Designing a minibinder for a Nitrospira prodomain

Our target is the fervidolysin-like N-terminal prodomain domain-containing protein from Nitrospira.

Target sequence: MLVKFKGGVSPERIAAILKDNRTDVITELQRERLYHVRILDDRSVESAITRLISYREVEYAEPNYLYDTQK

Starting minibinder: SRRRRFNLLIPERELAKIVEEIAKEHGIDPKEDPKEILKALMEEGLLSEVPEPEPDAVSGEEMEKAFKEEGYEPIVDAILSL

The predicted pose of the binder on its target:
Amino acid sequence: MLVKFKGGVSPERIAAILKDNRTDVITELQRERLYHVRILDDRSVESAITRLISYREVEYAEPNYLYDTQK
Amino acid sequence: SRRRRFNLLIPERELAKIVEEIAKEHGIDPKEDPKEILKALMEEGLLSEVPEPEPDAVSGEEMEKAFKEEGYEPIVDAILSL
């Protein structure tokens, strides 16, 4: 899952939000407060997104995409 | 043949913005040089090979419409050729 936070949100607040939402940071991407996160419980991606976007500090959340290549 | 899996870590809503930023930063034409864009995405960690599928990832086929609308279908073709 990808999560972007608004400008001015402290790193401590970001960590608290992600912890309260049972997510773990896989990678902090080098694109203005964009995080690749793992959902730690059995929730759907859509359910996790719905909860995260309720925070005023969250700009958006989306699924990340998987390509499967076979030759 | 071997099955390979790649995570695309580009938000759909910022696809055009991010592709254009990377193209500028690396001096690439994203429509004429899709393989060079692919290289740059991998260097920045926005496209990465994974050994196992992530349970919360969605199929890249759902992203194909967004690439087509922005004129970046050759980038999708390049990913699928890995």
């Amino acid at each position: 899952m990808l999560v972007k936070f608004k400008g001015g949100v402290s790193p401590e607040r970001i960590a608290a939000i992600l912890k309260d939402n049972r997510t773990d940071v896989i990678t902090e991407l080098q694109r203005e407060r964009l995080y690749h996160v793992r959902i730690l419980d059995d929730r759907s991606v859509e359910s996790a997104i719905t909860r995260l976007i309720s925070y005023r500090e969250v700009e958006y959340a989306e699924p990340n995409y998987l390509y499967d290549t076979q030759k | 043949s071997r099955r390979r899996r790649f995570n695309l870590l580009i938000p759909e809503r910022e696809l055009a913005k991010i592709v254009e930023e990377i193209a500028k930063e690396h001096g690439i034409d994203p429509k004429e040089d899709p393989k060079e864009i692919l290289k740059a995405l991998m260097e920045e960690g926005l496209l990465s090979e994974v050994p196992e599928p992530e349970p919360d990832a969605v199929s890249g086929e759902e992203m194909e419409k967004a690439f087509k609308e922005e004129g970046y279908e050759p980038i999708v073709d390049a990913i699928l050729s890995l």

Every structure and every change in binding here comes from computation, and none has been measured.

We begin with the swap P11V in the binder, where a loop proline rests against the target's L2, L34 and Y60. It is worth a look, because it is predicted to impair binding. Valine keeps L2 and Y60 and reaches target E62, but loses L34. Proline probably both fits this hydrophobic patch and steadies the loop. The starting design remains the running best.

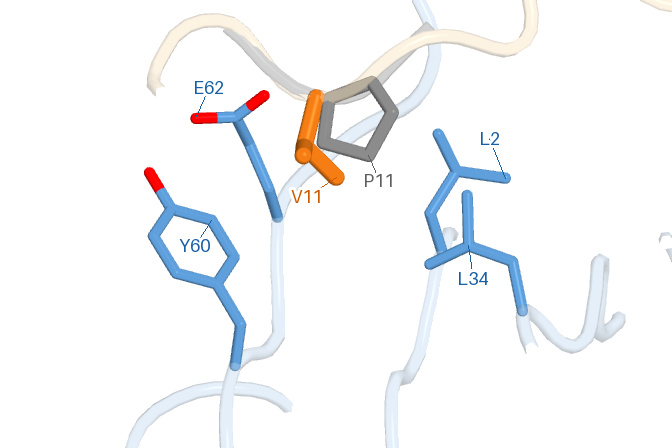
P11V beside target L2, L34, Y60 and E62, with the old side chain gray, the new one orange and target residues blue. Dashes in these pictures mark polar contacts in a single prediction; the text follows the consensus of the predictions, so the two can differ.

Next comes S1N+F67R. The binder's S1 hydrogen-bonds to the backbone of target K71, while its F67, in helix 3, grazes target Y67. Should these swaps be made, predicted recognition of the target will deteriorate sharply. Asparagine loses the hydrogen bond, and arginine finds no lasting partner. Such small losses hardly explain the drop, though replacing phenylalanine with a charge might disturb the binder's own packing.

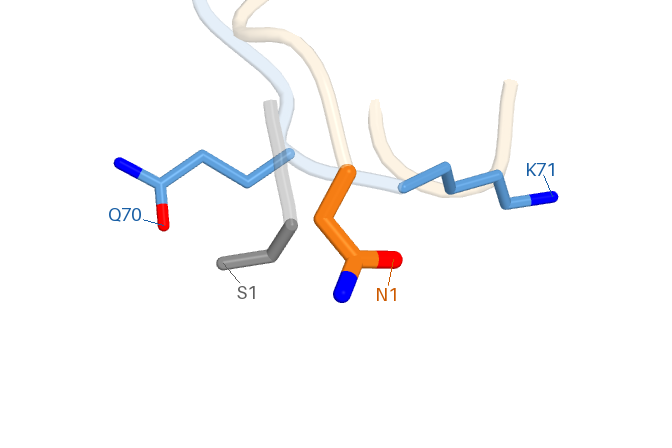
S1N with target Q70 and K71.

In R3E+F67M, that phenylalanine changes alongside the binder's R3, a loop residue salt-bridged to target D68. Here's the takeaway: predicted binding deteriorates. Glutamate only brushes target T69 and Q70, and methionine makes no stable contact. Losing the charge pair is a plausible cause, but the swaps cannot be separated.

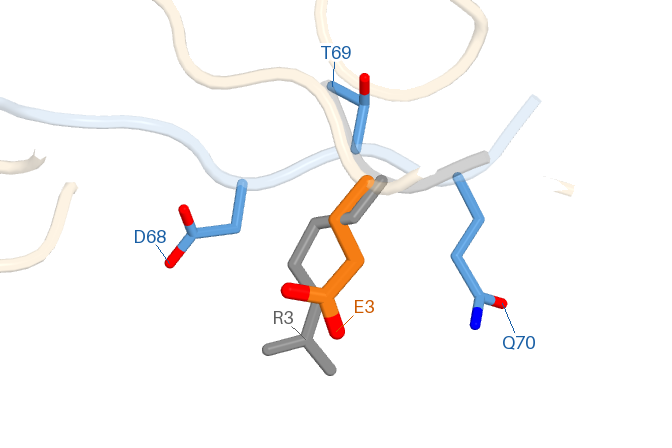
R3E with target D68, T69 and Q70.

Now take A57L+I79A. The binder's loop residue A57 touches target N64, and I79, in helix 4, leans on target Y67. In the model, this pair disfavors binding. Leucine adds target L66, and alanine still touches the tyrosine, gaining a backbone hydrogen bond. Elsewhere, binder L8 slips off that ring, so the packing around it may have suffered.

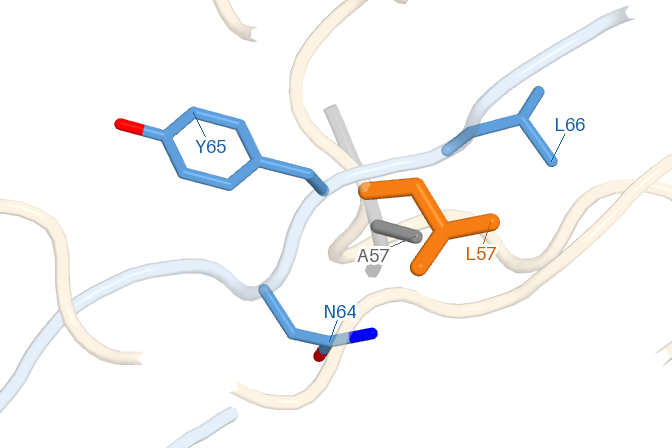
A57L with target N64, Y65 and L66.

R3Y+R13W replaces two binder loop arginines: R3, paired with target D68, and R13, which lies against target Y60 and pairs with E62. Computed for this variant: much weaker binding. Both aromatic rings find surface to lie on, but both salt bridges disappear. These acidic target residues seem to want a positive partner more than bulk.

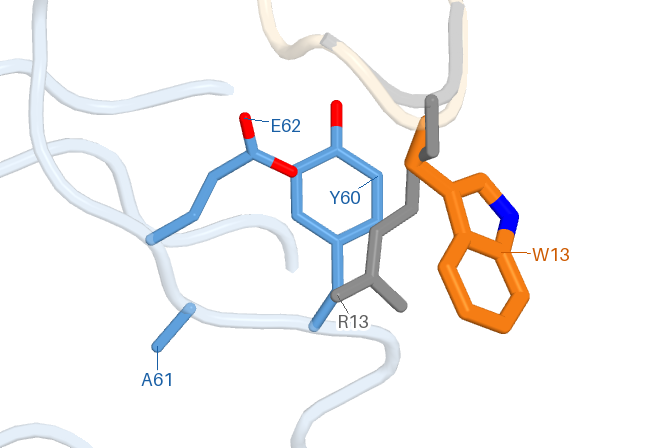
R13W with target Y60, A61 and E62.

Consider L9F+E54S, both in loops. The binder's L9 nestles among target L2, L29, H36 and N64, and its E54 hydrogen-bonds to those last two. For this binder, the pair is predicted to hinder binding. Phenylalanine keeps all of leucine's neighbors, while the short serine loses touch with the target. The missing hydrogen bonds are the visible suspect.

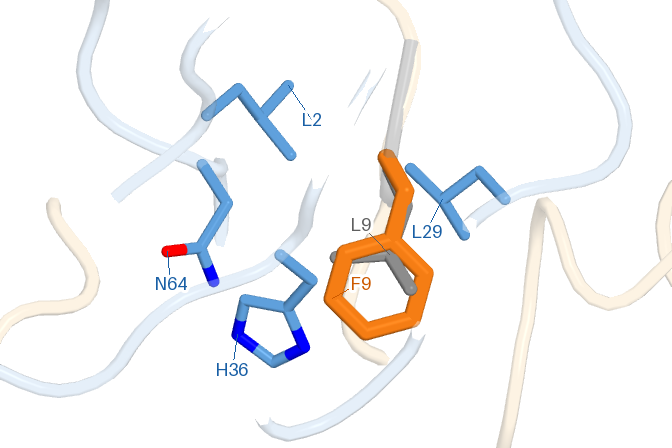
L9F with target L2, L29, H36 and N64.

E12K+D56W also changes two loop residues. The binder's E12 hydrogen-bonds to target Y65 and, through its backbone, to E62; its D56 sits against target I39 and V45. This variant deserves a look, because it improves predicted binding. Lysine keeps the backbone bond and lies along Y65. Tryptophan adds target M1 and R38, plus a hydrogen bond to N64. Either the broader contact or the removal of a negative charge near E62 could help. Both swaps enter the running best.

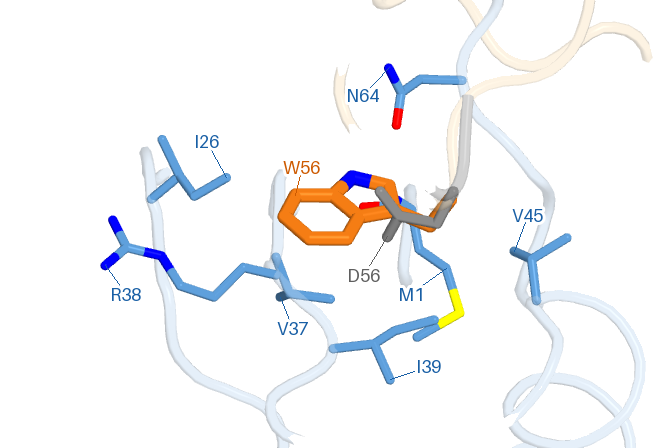
D56W with target M1, R38, I39, V45 and N64.

On that background we try F6H+E54N. The binder's F6, in its strand, pairs backbones with target Y67 and touches T69, while E54 bonds to target H36 and N64. With these swaps, recognition is expected to deteriorate. Histidine keeps the backbone pairing but leaves T69, and asparagine only skims glutamate's partners. Again, a shorter residue at 54 may lack the reach.

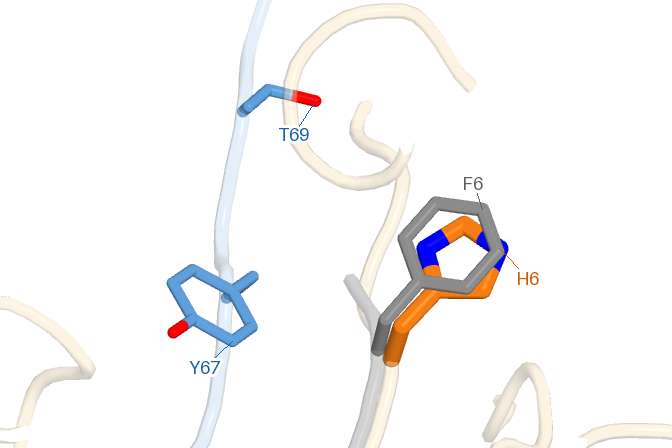
F6H with target Y67 and T69.

E21D+I22L takes us to helix 1. The binder's E21 forms a salt bridge with target R31, close to the like-charged E32, and I22 also touches R31. The takeaway: predicted binding holds roughly steady. Both replacements all but let go of the arginine, perhaps tolerably because binder E25 and E44 still pair with it. The running best stays.

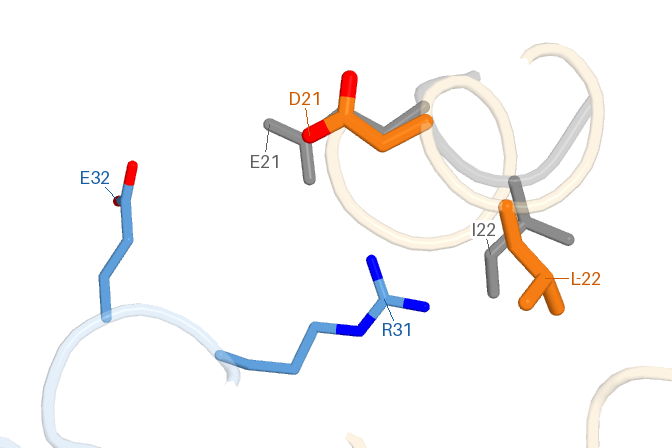
E21D+I22L with target R31 and E32.

With P11R+K17E we revisit the proline on target L2, L34 and Y60, and change the binder's K17, which in helix 1 pairs with target E32 and sits near K4. Together, these swaps strongly disfavor modelled binding. Arginine gains a salt bridge to target E62 but abandons both leucines, and glutamate loses contact. Binder K12 and R13 also lose their backbone bonds to E62, suggesting that the loop shifts without its proline.

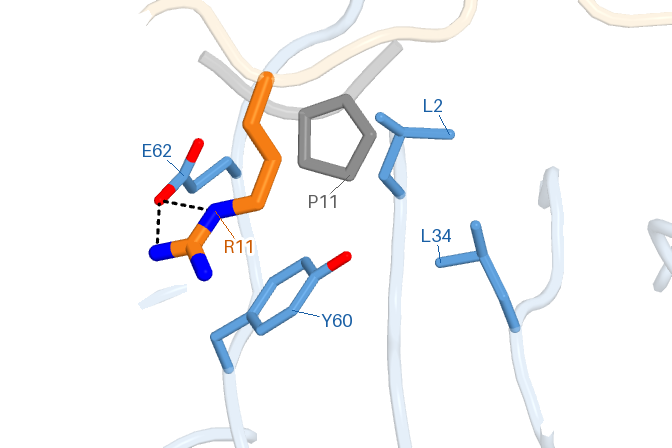
P11R with target L2, L34, Y60 and E62.

E64T changes a single residue in the binder's helix 3, a glutamate lying against target Y67. The computed result is tighter binding. Threonine hydrogen-bonds to that tyrosine through both side chain and backbone, and binder M63 now touches it too. A small hydroxyl-bearing residue apparently fits here better than a long acid. E64T joins the running best.

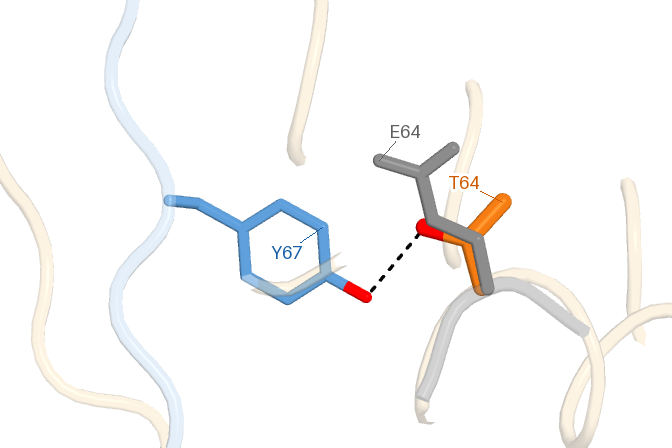
E64T with target Y67.

Next is N7E+W56D. The binder's strand residue N7 skims target H36, N64, Y65 and L66, while W56 covers target M1, R38, I39 and V45 and bonds to N64. The pair is predicted to be about binding-neutral. Glutamate bonds to N64, and aspartate keeps I39 and V45 while bonding to the backbone of M1. Binder E54 loses its hydrogen bonds, so gains and losses may cancel. We keep neither swap.

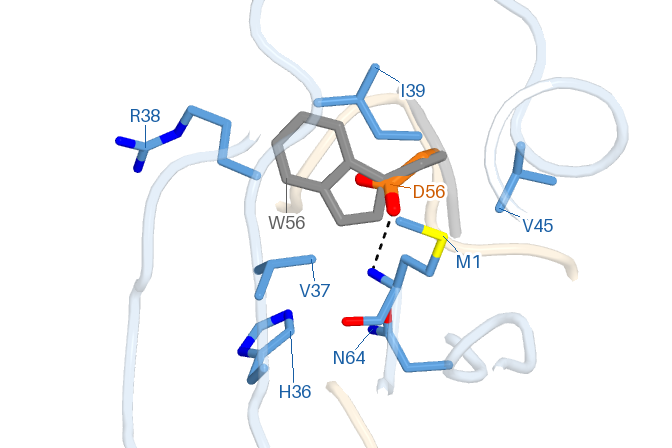
W56D with target M1, R38, I39, V45 and N64.

F6Q replaces the strand phenylalanine that pairs with target Y67 and touches T69. It is worth noting, because it hardly moves predicted binding. Glutamine gives up T69 but preserves the backbone pairing, which is probably what matters here. That also points toward E54N as the trouble in F6H+E54N. The running best is unchanged.

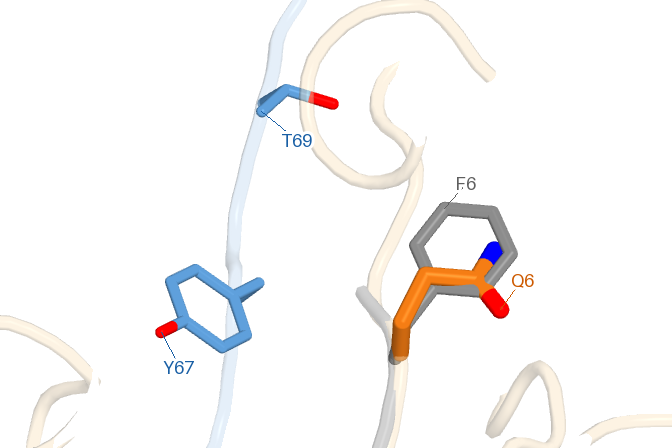
F6Q with target Y67 and T69.

R5K+N7E alters two binder strand residues with only glancing contacts, R5 along target L66 to D68, and N7 near target H36 and N64 to L66. Should we make them, predicted recognition will deteriorate. Lysine gains a salt bridge to D68 and glutamate stays peripheral, while binder K12 leaves target Y65 and W56 loses its bond to N64. These contacts offer no clear explanation.

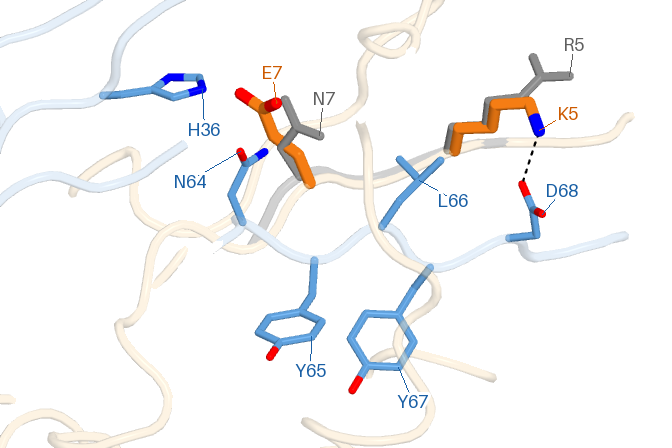
R5K+N7E with target H36, N64, Y65, L66, Y67 and D68.

In R13V+E54F, the binder's arginine on target Y60 and E62 changes along with its glutamate on target H36 and N64. Here the takeaway is that modelled binding deteriorates. Valine keeps the packing and backbone bond but has no charge, and phenylalanine settles on target I26 and H36 without hydrogen bonds. Hydrophobic contact seems a poor trade for these polar links.

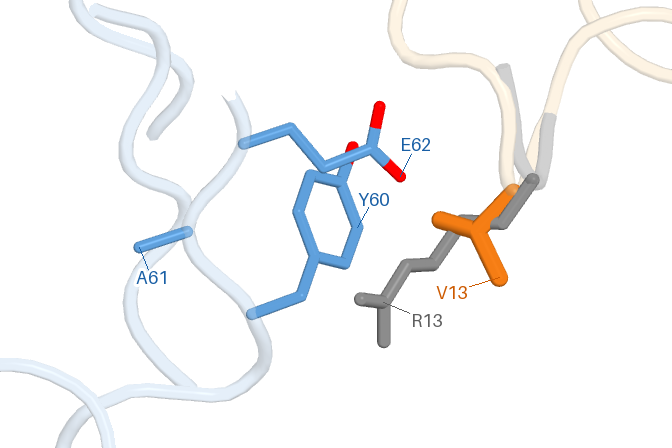
R13V with target Y60, A61 and E62.

Now F6Y+E14K. The binder's F6 lies by target Y67 and T69; its loop residue E14 pairs with target K4 and bonds to Y60, but sits near the like-charged E59. These swaps favor binding in the model. Tyrosine keeps only the backbone pairing. Lysine gives up the salt bridge and hydrogen bond, yet rests on Y60 and target E32, which binder K17 and I18 now also lie against. A positive charge may suit this acidic neighborhood, though neither swap is tested alone. Both go into the running best.

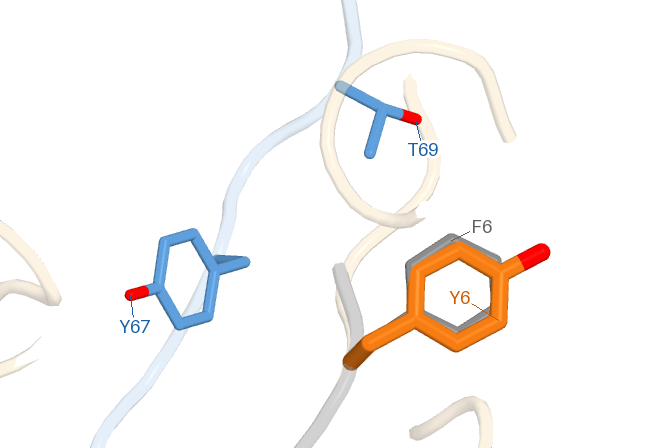
F6Y with target Y67 and T69.

Then we have L8I+E44A. The binder's strand residue L8 pairs backbones with target Y65 and rests on Y67, and E44, in helix 2, forms a salt bridge with target R31. The calculation gives weaker binding. Isoleucine keeps the pairing and touches both tyrosines, but alanine loses the bridge. Binder K14, K17 and I18 also lose packing on target R31 and E32, so E44 may help anchor that loop.

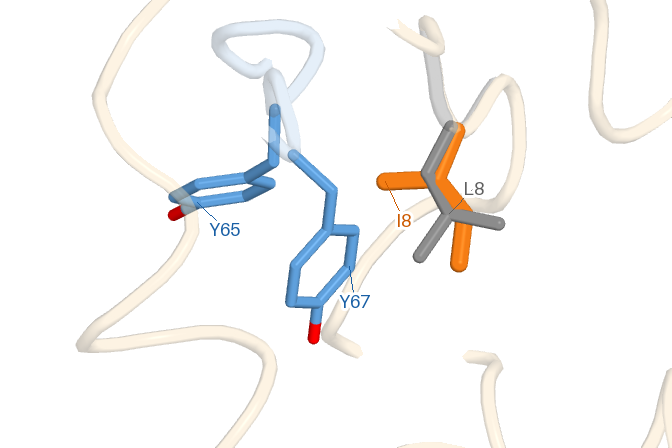
L8I with target Y65 and Y67.

W56D, on its own, replaces the binder tryptophan now lying across target R38, I39 and V45. For this binder, the swap is predicted to be essentially binding-neutral. Aspartate loses R38 but keeps the other two. The large ring therefore seems dispensable, hinting that E12K supplied the earlier gain. The running best keeps its tryptophan.

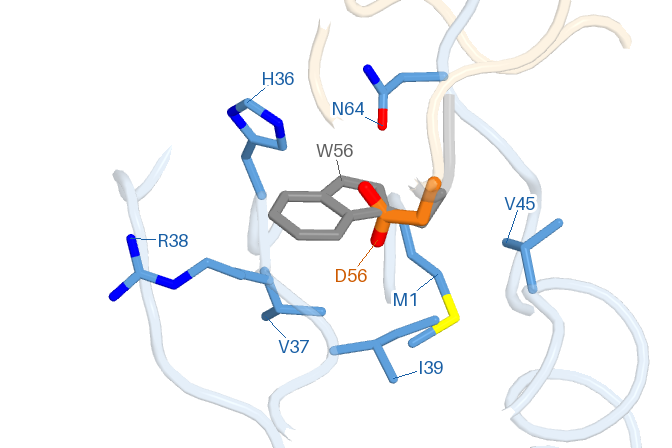
W56D with target R38, I39 and V45.

Our best design overall carries F6Y+E12K+E14K+D56W+E64T. Its modelled interface is confident, and it is predicted to bind far better than the starting design.

Final minibinder: SRRRRYNLLIPKRKLAKIVEEIAKEHGIDPKEDPKEILKALMEEGLLSEVPEPEPWAVSGEEMTKAFKEEGYEPIVDAILSL

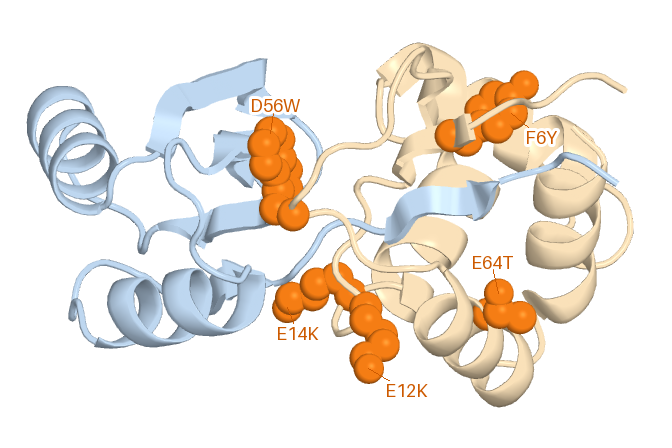
The final complex, with the target pale blue, the binder pale orange and side chains that differ from the start as orange spheres.

So what does this target want? The predictions favor backbone pairing along its N64 to T69 stretch, supplied by binder positions 4, 6, 8, 58 and 60. Target Y67 is a hub, surrounded by binder L8, V76, I79 and L80 and hydrogen-bonded by threonine at 64. Binder L9 and P11 cover the hydrophobic patch around target L2.

They also favor matched charges: binder arginines at 3 and 13 for target D68 and E62, lysines at 12, 14 and 17 along the acidic face, and glutamate at 44 for target R31. Glutamate at 54 has the reach for target H36 and N64. Since most swaps came in pairs, these individual preferences remain inferences.

Binder positions 6, 21, 22 and 56 appear tolerant of the swaps tried. The predictions argue against replacing the binder's P11, and more tentatively its F67, and against trading the polar links at 3, 13, 44 and 54 for shorter or more hydrophobic side chains.